# Varying a minibinder against holo-[acyl-carrier-protein] synthase

The target was holo-[acyl-carrier-protein] synthase from Pseudomonadota.

Target sequence: MIYGIGTDLVDIQRIKRMKSLDSFANKILGKLELEEYTCMNNLKAQYLGKQFAAKEAFVKALGTGFRNPIFPSDIEIIRNDLGQPEIVLSESAKSYVEDLGIIKSHVSLADESNHLIAFAVLET

Starting binder sequence: QYFYFKKFKDKKLAMRLSKKALKDFVDEGMSDKIIRAVADALSKEFGNDEMREYGEKLLKERQ

This is the structural model for those sequences.
């Protein structure tokens, strides 16, 4: 059963125009994402756009937006061995989501030119 | 409280991107029932049948 569906579309140019990508990264990324981010030489803005869009789509599907106990760094988007994005939640976010009866989360990312869409589906 | 869609100025672009995202879910093995529900919600947001029709095409090809 579907608990919720959320989407977000990000214009990468908006991210590129930020005064500091590192400052934005530190605000929104969790530990695993920061490790990946700091190893990148290129495409940092595109990475941040993808991560942010996915986090936004997730909290839209949840119906709450970013608020205690779920902030951007609590929702990590990690790529598996096949390169597919997967959602990894902090312990507090995981507990909150599980208490709502959500048993599975899905995320998809697609891009064209300077635009990214993220799509999240939450199952009960 | 099930469906939250960002309003998009460029609906053609949003449609193309949504099709790519739906295809990813199909390719990952998401159930027919959920694919149809997602496609229906997207078609309602876009105001036409294109996402529903695309979803059925994908499920047929997966058979």
């Amino acid at each position: 059963m579907i608990y919720g569906i959320g989407t977000d579309l990000v214009d990468i140019q908006r991210i590129k125009r930020m005064k500091s990508l590192d400052s934005f990264a530190n605000k929104i990324l969790g530990k695993l994402e920061l490790e990946e981010y700091t190893c990148m030489n290129n495409l940092k803005a595109q990475y941040l756009g993808k991560q942010f869009a996915a986090k936004e789509a997730f909290v839209k599907a949840l119906g709450t937006g970013f608020r205690n106990p779920i902030f951007p760094s609590d929702i990590e988007i990690i790529r598996n061995d096949l390169g597919q994005p997967e959602i990894v939640l902090s312990e507090s976010a995981k507990s909150y989501v599980e208490d709502l009866g959500i048993i599975k989360s899905h995320v998809s990312l697609a891009d064209e030119s300077n635009h990214l869409i993220a799509f999240a589906v939450l199952e009960t | 409280q099930y469906f939250y869609f960002k309003k998009f100025k460029d609906k053609k672009l949003a449609m193309r991107l949504s099709k790519k995202a739906l295809k990813d879910f199909v390719d990952e093995g998401m159930s027919d029932k959920i694919i149809r529900a997602v496609a229906d919600a997207l078609s309602k947001e876009f105001g036409n049948d294109e996402m529903r029709e695309y979803g059925e095409k994908l499920l047929k090809e997966r058979q």

All structures and binding effects described here were computed, and none was measured.

## The binder's strand and the loop after it

The first step, p.Phe5Tyr/p.Phe8Val, scored about level with the starting binder, which remained the working design. Both positions lay in the loop after the binder's strand. Phe5 had rested on the target's Ile5 and Thr7, whereas Tyr5 found no lasting partner. The smaller Val8 still reached the target's Leu9 but no longer its Ile117. Nearby backbone hydrogen bonds disappeared too, so the contacts did not explain the even result.

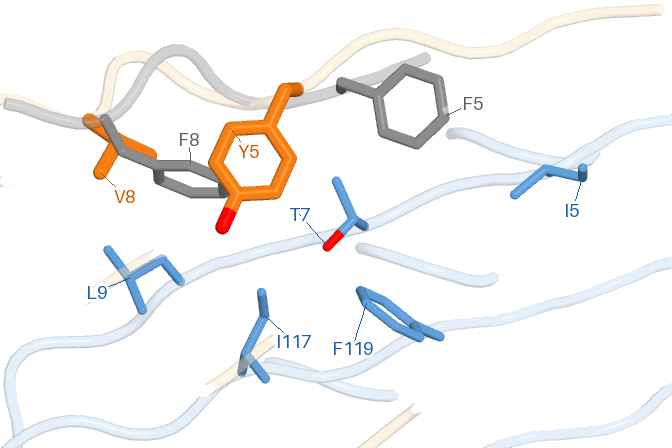
The changes p.Phe5Tyr/p.Phe8Val, with old side chains in gray, new ones in orange, and the target's Ile5, Thr7, Leu9 and Ile117 in blue. The close-ups each come from a single predicted structure, whose polar contacts are dashed; only those that persist from model to model count as bonds in the text.

## The second helix and the loop before it

In the binder's second helix, p.Val38Ile brought a predicted gain and became the working design. Val38 had touched the target's Ile5 and Val121, while isoleucine kept Val121 and traded Ile5 for Ile2. Its extra carbon may have fitted this hydrophobic patch of the target's sheet more snugly.

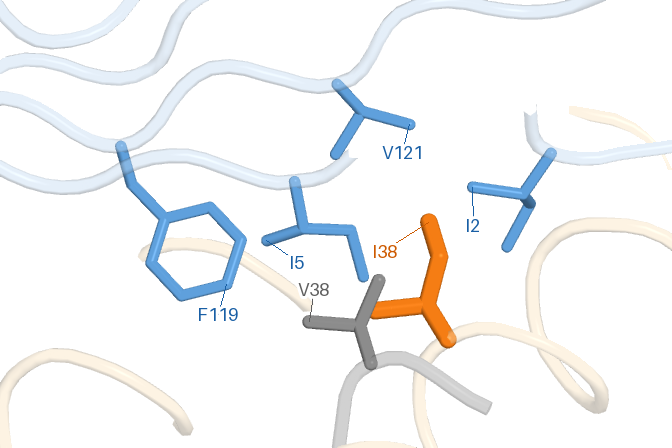
The change p.Val38Ile beside the target's Ile2, Ile5, Phe119 and Val121.

Next, p.Met30Leu, in the loop before that helix, was predicted to weaken binding and was set aside. Either side chain lay against the target's His106, but with leucine the binder's Ile38 lost the target's Ile2, and its Lys20 lost a hydrogen bond to the target's Leu109 backbone. Replacing flexible methionine with a branched residue may have nudged the adjoining helices.

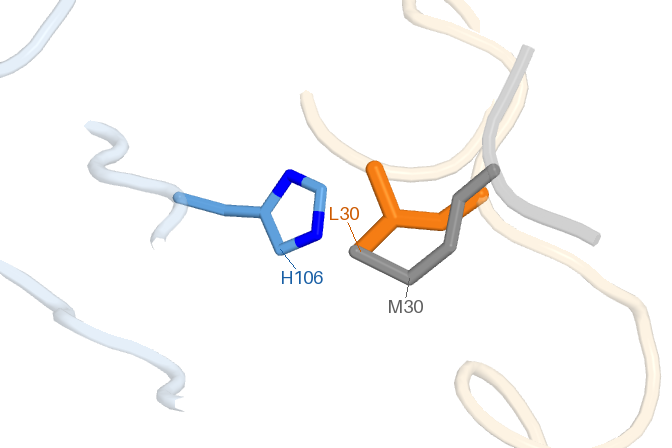
The change p.Met30Leu next to the target's His106.

## The strand and the first helix

The pair p.Tyr4Ser/p.Arg16Met scored below the working design. On the binder's strand, serine preserved both the backbone hydrogen bond to the target's Ile5 and the contact with its Lys60. In the first helix, Met16 still touched the target's Glu112 but could not form arginine's salt bridge. The missing charge pair was a plausible cause, though neither change was tested alone.

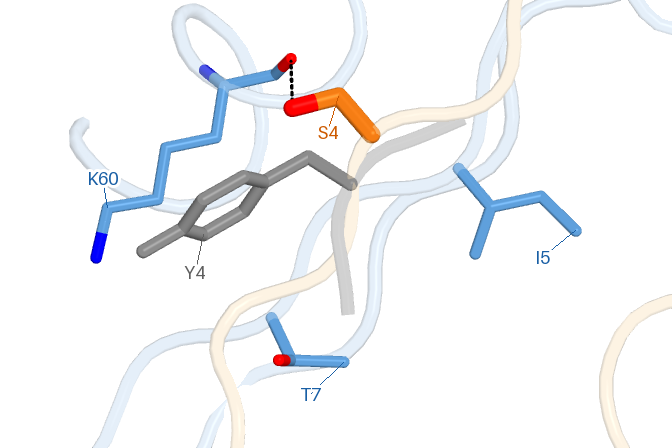
The change p.Tyr4Ser with the target's Ile5, Thr7 and Lys60.

With p.Tyr2Arg/p.Glu28Arg/p.Asp32Lys, predicted binding hardly moved, and the working design stayed. Arg2 paired with the target's Tyr3 and Ile5 as tyrosine had, through backbone atoms common to both residues. In the first helix, Arg28 remained against the target's Gln84 and added hydrogen bonds to the backbone of its Pro85 and Val107. Position 32, in the second helix, had no stable partner either way. Contacts lost at the target's Ile2 may have offset the additions.

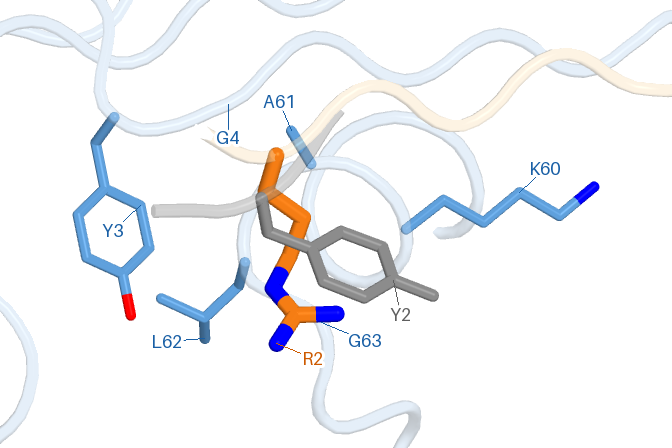
The change p.Tyr2Arg near the target's Tyr3, Gly4, Lys60 and Gly63.

The step p.Tyr2Thr/p.Phe25Asn produced a large predicted loss. From the first helix, Phe25 had covered the target's His106, Val107, Ser108, Phe119 and Val121. Small, polar asparagine offered only a hydrogen bond to that serine. Thr2 also let go of the target's strand, and the whole binder shifted. Losing the broad aromatic contact probably mattered, although the strand change could have contributed.

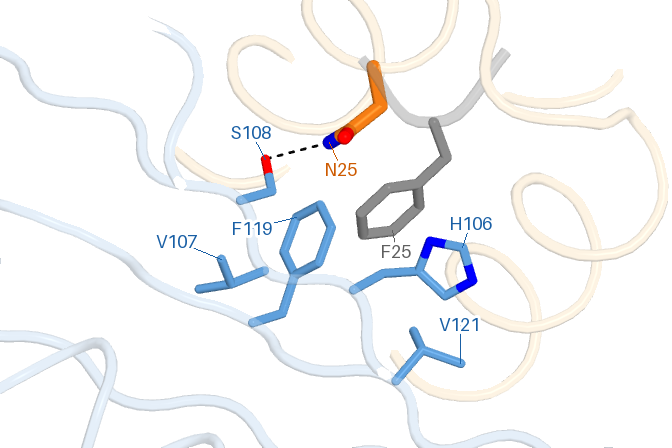
The change p.Phe25Asn facing the target's His106, Val107, Ser108, Phe119 and Val121.

Together, p.Asp24Lys/p.Met30Leu/p.Ile38Val scored above the working design and were carried forward. In the first helix, Asp24 had hydrogen-bonded to the target's Ser108, whereas the longer lysine lay along its Leu109 and bonded to that residue's backbone. Leu30 kept the contact with the target's His106, and the restored Val38 met its Phe119 in place of Ile2 and Val121. Since Leu30 and Val38 had each been the weaker option earlier, Lys24 was a tempting explanation, but no variant isolated it.

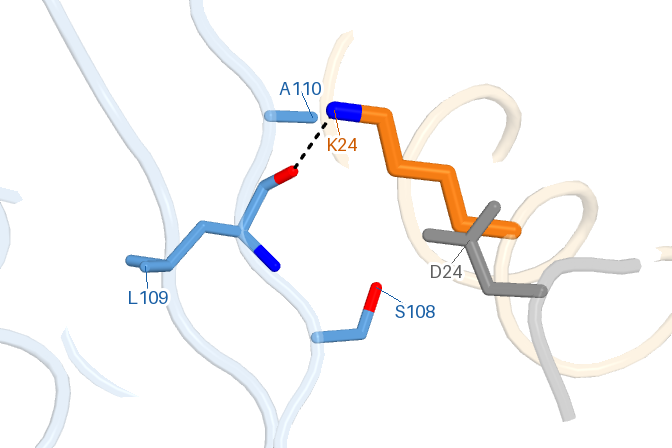
The change p.Asp24Lys alongside the target's Ser108, Leu109 and Ala110.

The changes p.Gln1Phe/p.Phe25His were predicted to weaken binding greatly. At the binder's tip, Phe1 still touched the target's Ile2 but gave up glutamine's hydrogen bond to its backbone and the contact with the target's Tyr3. His25 retained most of phenylalanine's neighbors and bonded to the target's Ser108, yet no longer reached its Val121. A smaller, more polar ring may have suited this partly hydrophobic surface poorly, though the two effects could not be separated.

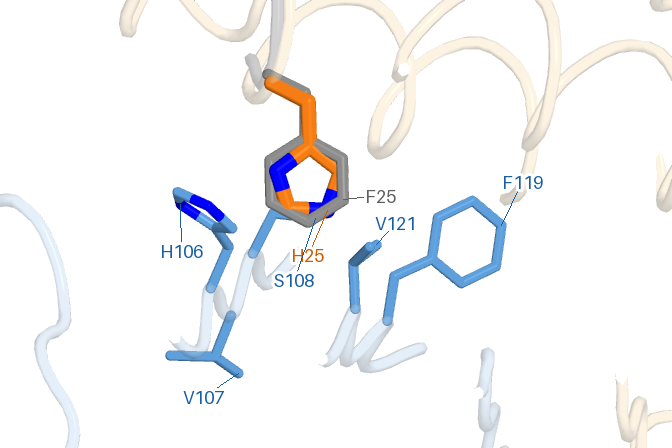
The change p.Phe25His among the target's His106, Val107, Ser108, Phe119 and Val121.

For p.Tyr2Val/p.Leu17Pro/p.Ala21Tyr, the result was a large predicted loss, and the binder could not be placed reliably on the target. Previously, Tyr2 had paired with the target's strand, Leu17 had nestled among the target's Leu9, Asp111, Glu112, His115 and Ile117, and Ala21 had sat against its Ser108 and Phe119. Proline could have disrupted the first helix, and tyrosine could have been too bulky for alanine's space, but there were no dependable new contacts to check either idea.

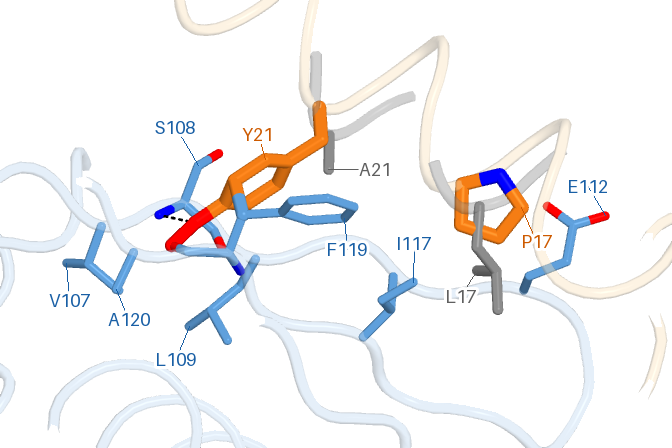
The changes p.Leu17Pro/p.Ala21Tyr with the target's Ser108, Leu109, Glu112, Ile117 and Phe119.

Farther along the first helix, p.Leu22Phe/p.Lys24Gly left predicted binding about the same and was not adopted. Position 22 only grazed the target's Phe119 with either side chain. Glycine surrendered lysine's contacts with the target's Leu109, while the binder's Ser18, Lys20 and Ala21 picked up packing nearby. That may have compensated, and it suggested that Lys24 was not indispensable.

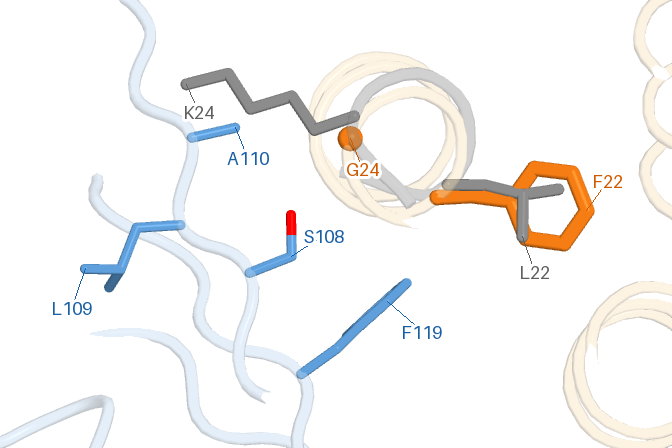
The changes p.Leu22Phe/p.Lys24Gly near the target's Ser108, Leu109, Ala110 and Phe119.

## The helices across the target's sheet

The variant p.Gln1Trp/p.Ile34Trp scored far below the working design. Trp1 kept the target's Tyr3 as a neighbor but lost glutamine's packing and hydrogen bond at the target's Ile2. In the second helix, Ile34 had touched the target's Val121 and Glu123. Tryptophan left Val121, spread onto the target's Met1 and Ile2, and hydrogen-bonded to Glu123. The large rings may have fitted awkwardly despite these new contacts.

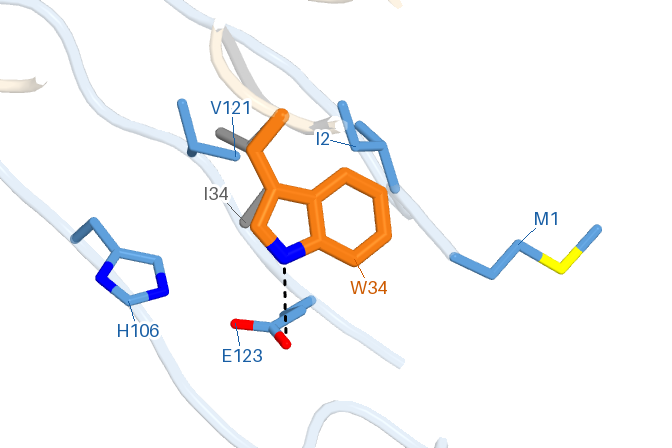
The change p.Ile34Trp beside the target's Met1, Ile2, His106, Val121 and Glu123.

Introducing p.Phe8Arg/p.Ala21Lys was predicted to weaken binding sharply, leaving no trustworthy arrangement of the complex. The loop residue Phe8 had leaned on the target's Leu9, and Ala21 on its Phe119. Both changes put long, charged side chains at hydrophobic contacts. Crowding at position 21 would also fit the earlier tyrosine result, although that position was never changed alone.

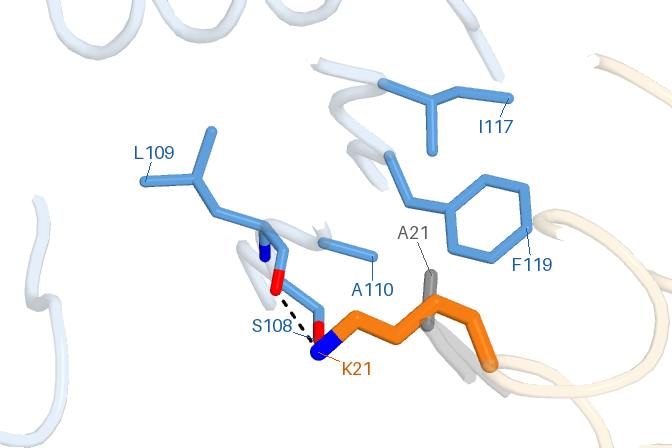
The change p.Ala21Lys with the target's Ser108, Leu109, Ala110, Ile117 and Phe119.

In the second helix, p.Lys33Glu/p.Leu42Ala was predicted to strengthen binding, and both changes entered the working design. Lys33 had merely brushed the target's Met1, and glutamate stayed similarly peripheral. Ala42 lost leucine's contact with the target's Phe119, while the binder's Ile34 gained one with the target's Ile2. The helix may have settled differently, but the contacts offered no clear explanation.

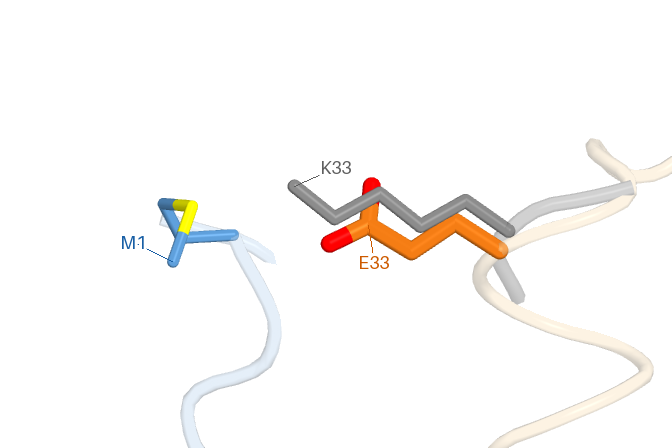
The change p.Lys33Glu near the target's Met1.

The combination p.Leu22Tyr/p.Phe25Ala/p.Val38Ala gave a large predicted loss. Tyr22 made firmer contact with the target's Phe119 than leucine had, and Ala38 kept valine's partners, the target's Ile5 and Phe119. Ala25, however, fell short of the target's Val107, Ser108 and Val121. The result again pointed toward a need for the Phe25 ring, although thinner packing at position 38 or the new tyrosine could also have hurt.

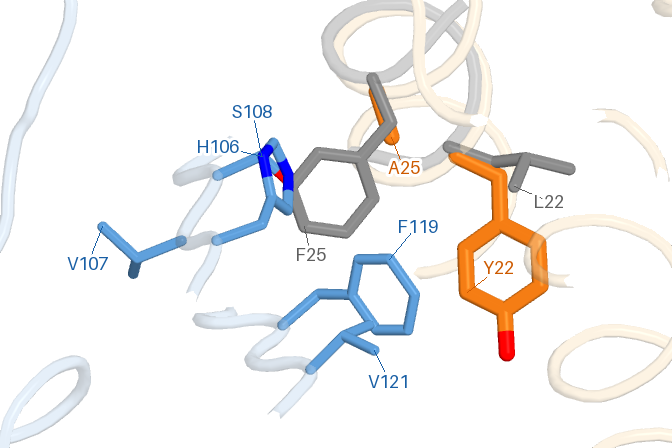
The changes p.Leu22Tyr/p.Phe25Ala opposite the target's His106, Val107, Ser108, Phe119 and Val121.

## The flanks near the target's Glu112 and Glu123

Early in the first helix, p.Leu13Arg/p.Ser18Met scored below the working design. Leu13 had lain against the target's Glu112 and His115, and arginine formed a salt bridge with the former and a hydrogen bond with the latter. Met18 added the target's Ile117 to serine's contact with Phe119. Meanwhile, the binder's Lys20 lost its own salt bridge to that glutamate, so Arg13 may simply have displaced an existing partner.

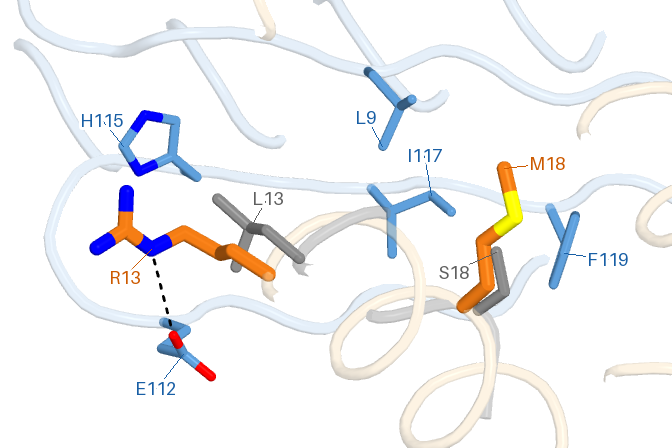
The changes p.Leu13Arg/p.Ser18Met with the target's Leu9, Glu112, His115, Ile117 and Phe119.

The step p.Leu30Ala/p.Glu53Lys scored on a par with the working design, which was retained. Shortening loop residue 30 removed its contact with the target's His106, but the binder's Ile34 came to touch that histidine, perhaps filling in. Position 53, in the third helix, made no lasting contact with either charge. Some strand contacts also vanished without an evident cost.

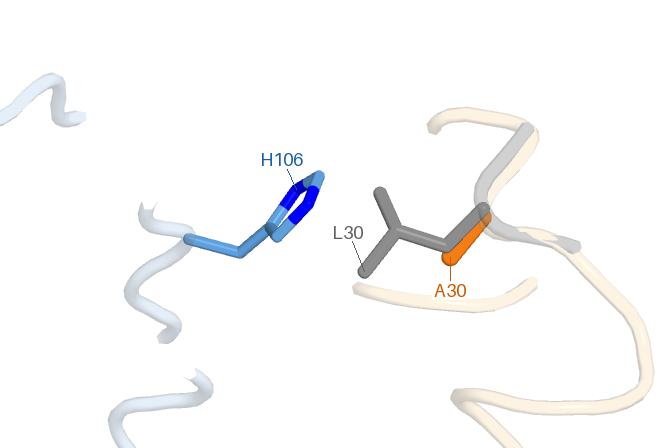
The change p.Leu30Ala beside the target's His106.

With p.Lys24Thr/p.Ile34Arg/p.Ala37Gly, the binder scored far below the working design. Thr24 touched the target's Ser108 instead of bonding to its Leu109. Arg34 formed a salt bridge with the target's Glu123 but, like tryptophan before it, lost the target's Val121. Position 37 stayed in only glancing contact, though glycine could have loosened the second helix. Because an earlier variant had tolerated losing Lys24, the second-helix changes seemed the likelier causes.

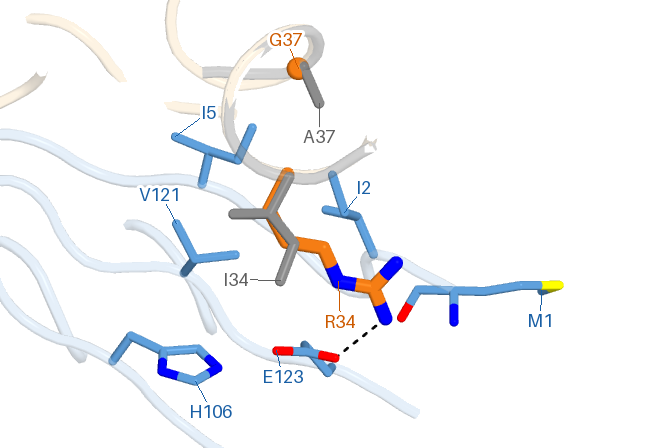
The changes p.Ile34Arg/p.Ala37Gly near the target's Ile2, Ile5, Val121 and Glu123.

## The whole interface

The best design overall carried p.Asp24Lys/p.Met30Leu/p.Lys33Glu/p.Leu42Ala. It scored far above the starting binder, and its interface was predicted with confidence.

Final sequence: QYFYFKKFKDKKLAMRLSKKALKKFVDEGLSDEIIRAVADAASKEFGNDEMREYGEKLLKERQ

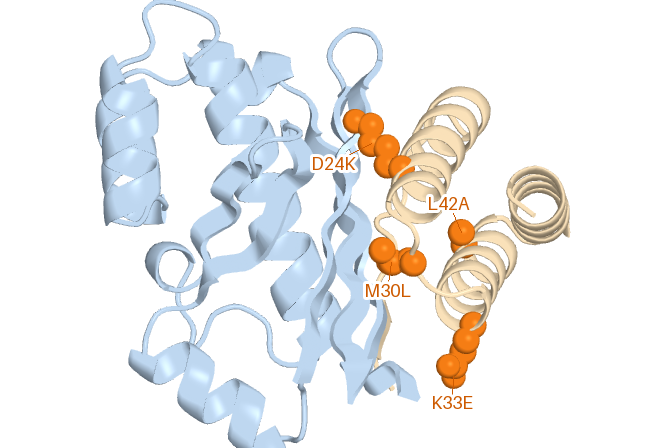
The final complex, with the target in pale blue, the binder in pale orange and the side chains that differ from the start as orange spheres.

The predictions favored a binder that covered the target's sheet with well-fitted hydrophobic side chains. At the center, they preferred Phe25 over the target's His106, Phe119 and Val121, a small Ala21 close to its Ser108, and Leu17 against its Leu9 and Ile117. From the second helix, aliphatic Ile34 and either valine or isoleucine at position 38 covered the adjoining patch. Most of these preferences were inferred from changes made in groups.

Around that center, the binder's Tyr2 paired through its backbone with the target's Ile5, a role arginine could also fill, and Phe8 rested on the target's Leu9. Positively charged Arg16 and Lys20 met the target's Glu112, while Lys24 reached the backbone of its Leu109. Binder positions 24, 28 and 30 each accepted a different side chain in some combination without a predicted loss.

The predictions disfavored variants that made position 25 small or polar, put bulk at 21 or proline at 17, removed the charge at 16, or replaced Ile34 with tryptophan or arginine. They favored keeping the central packing intact, since new hydrogen bonds and salt bridges did not rescue the variants that gave it up.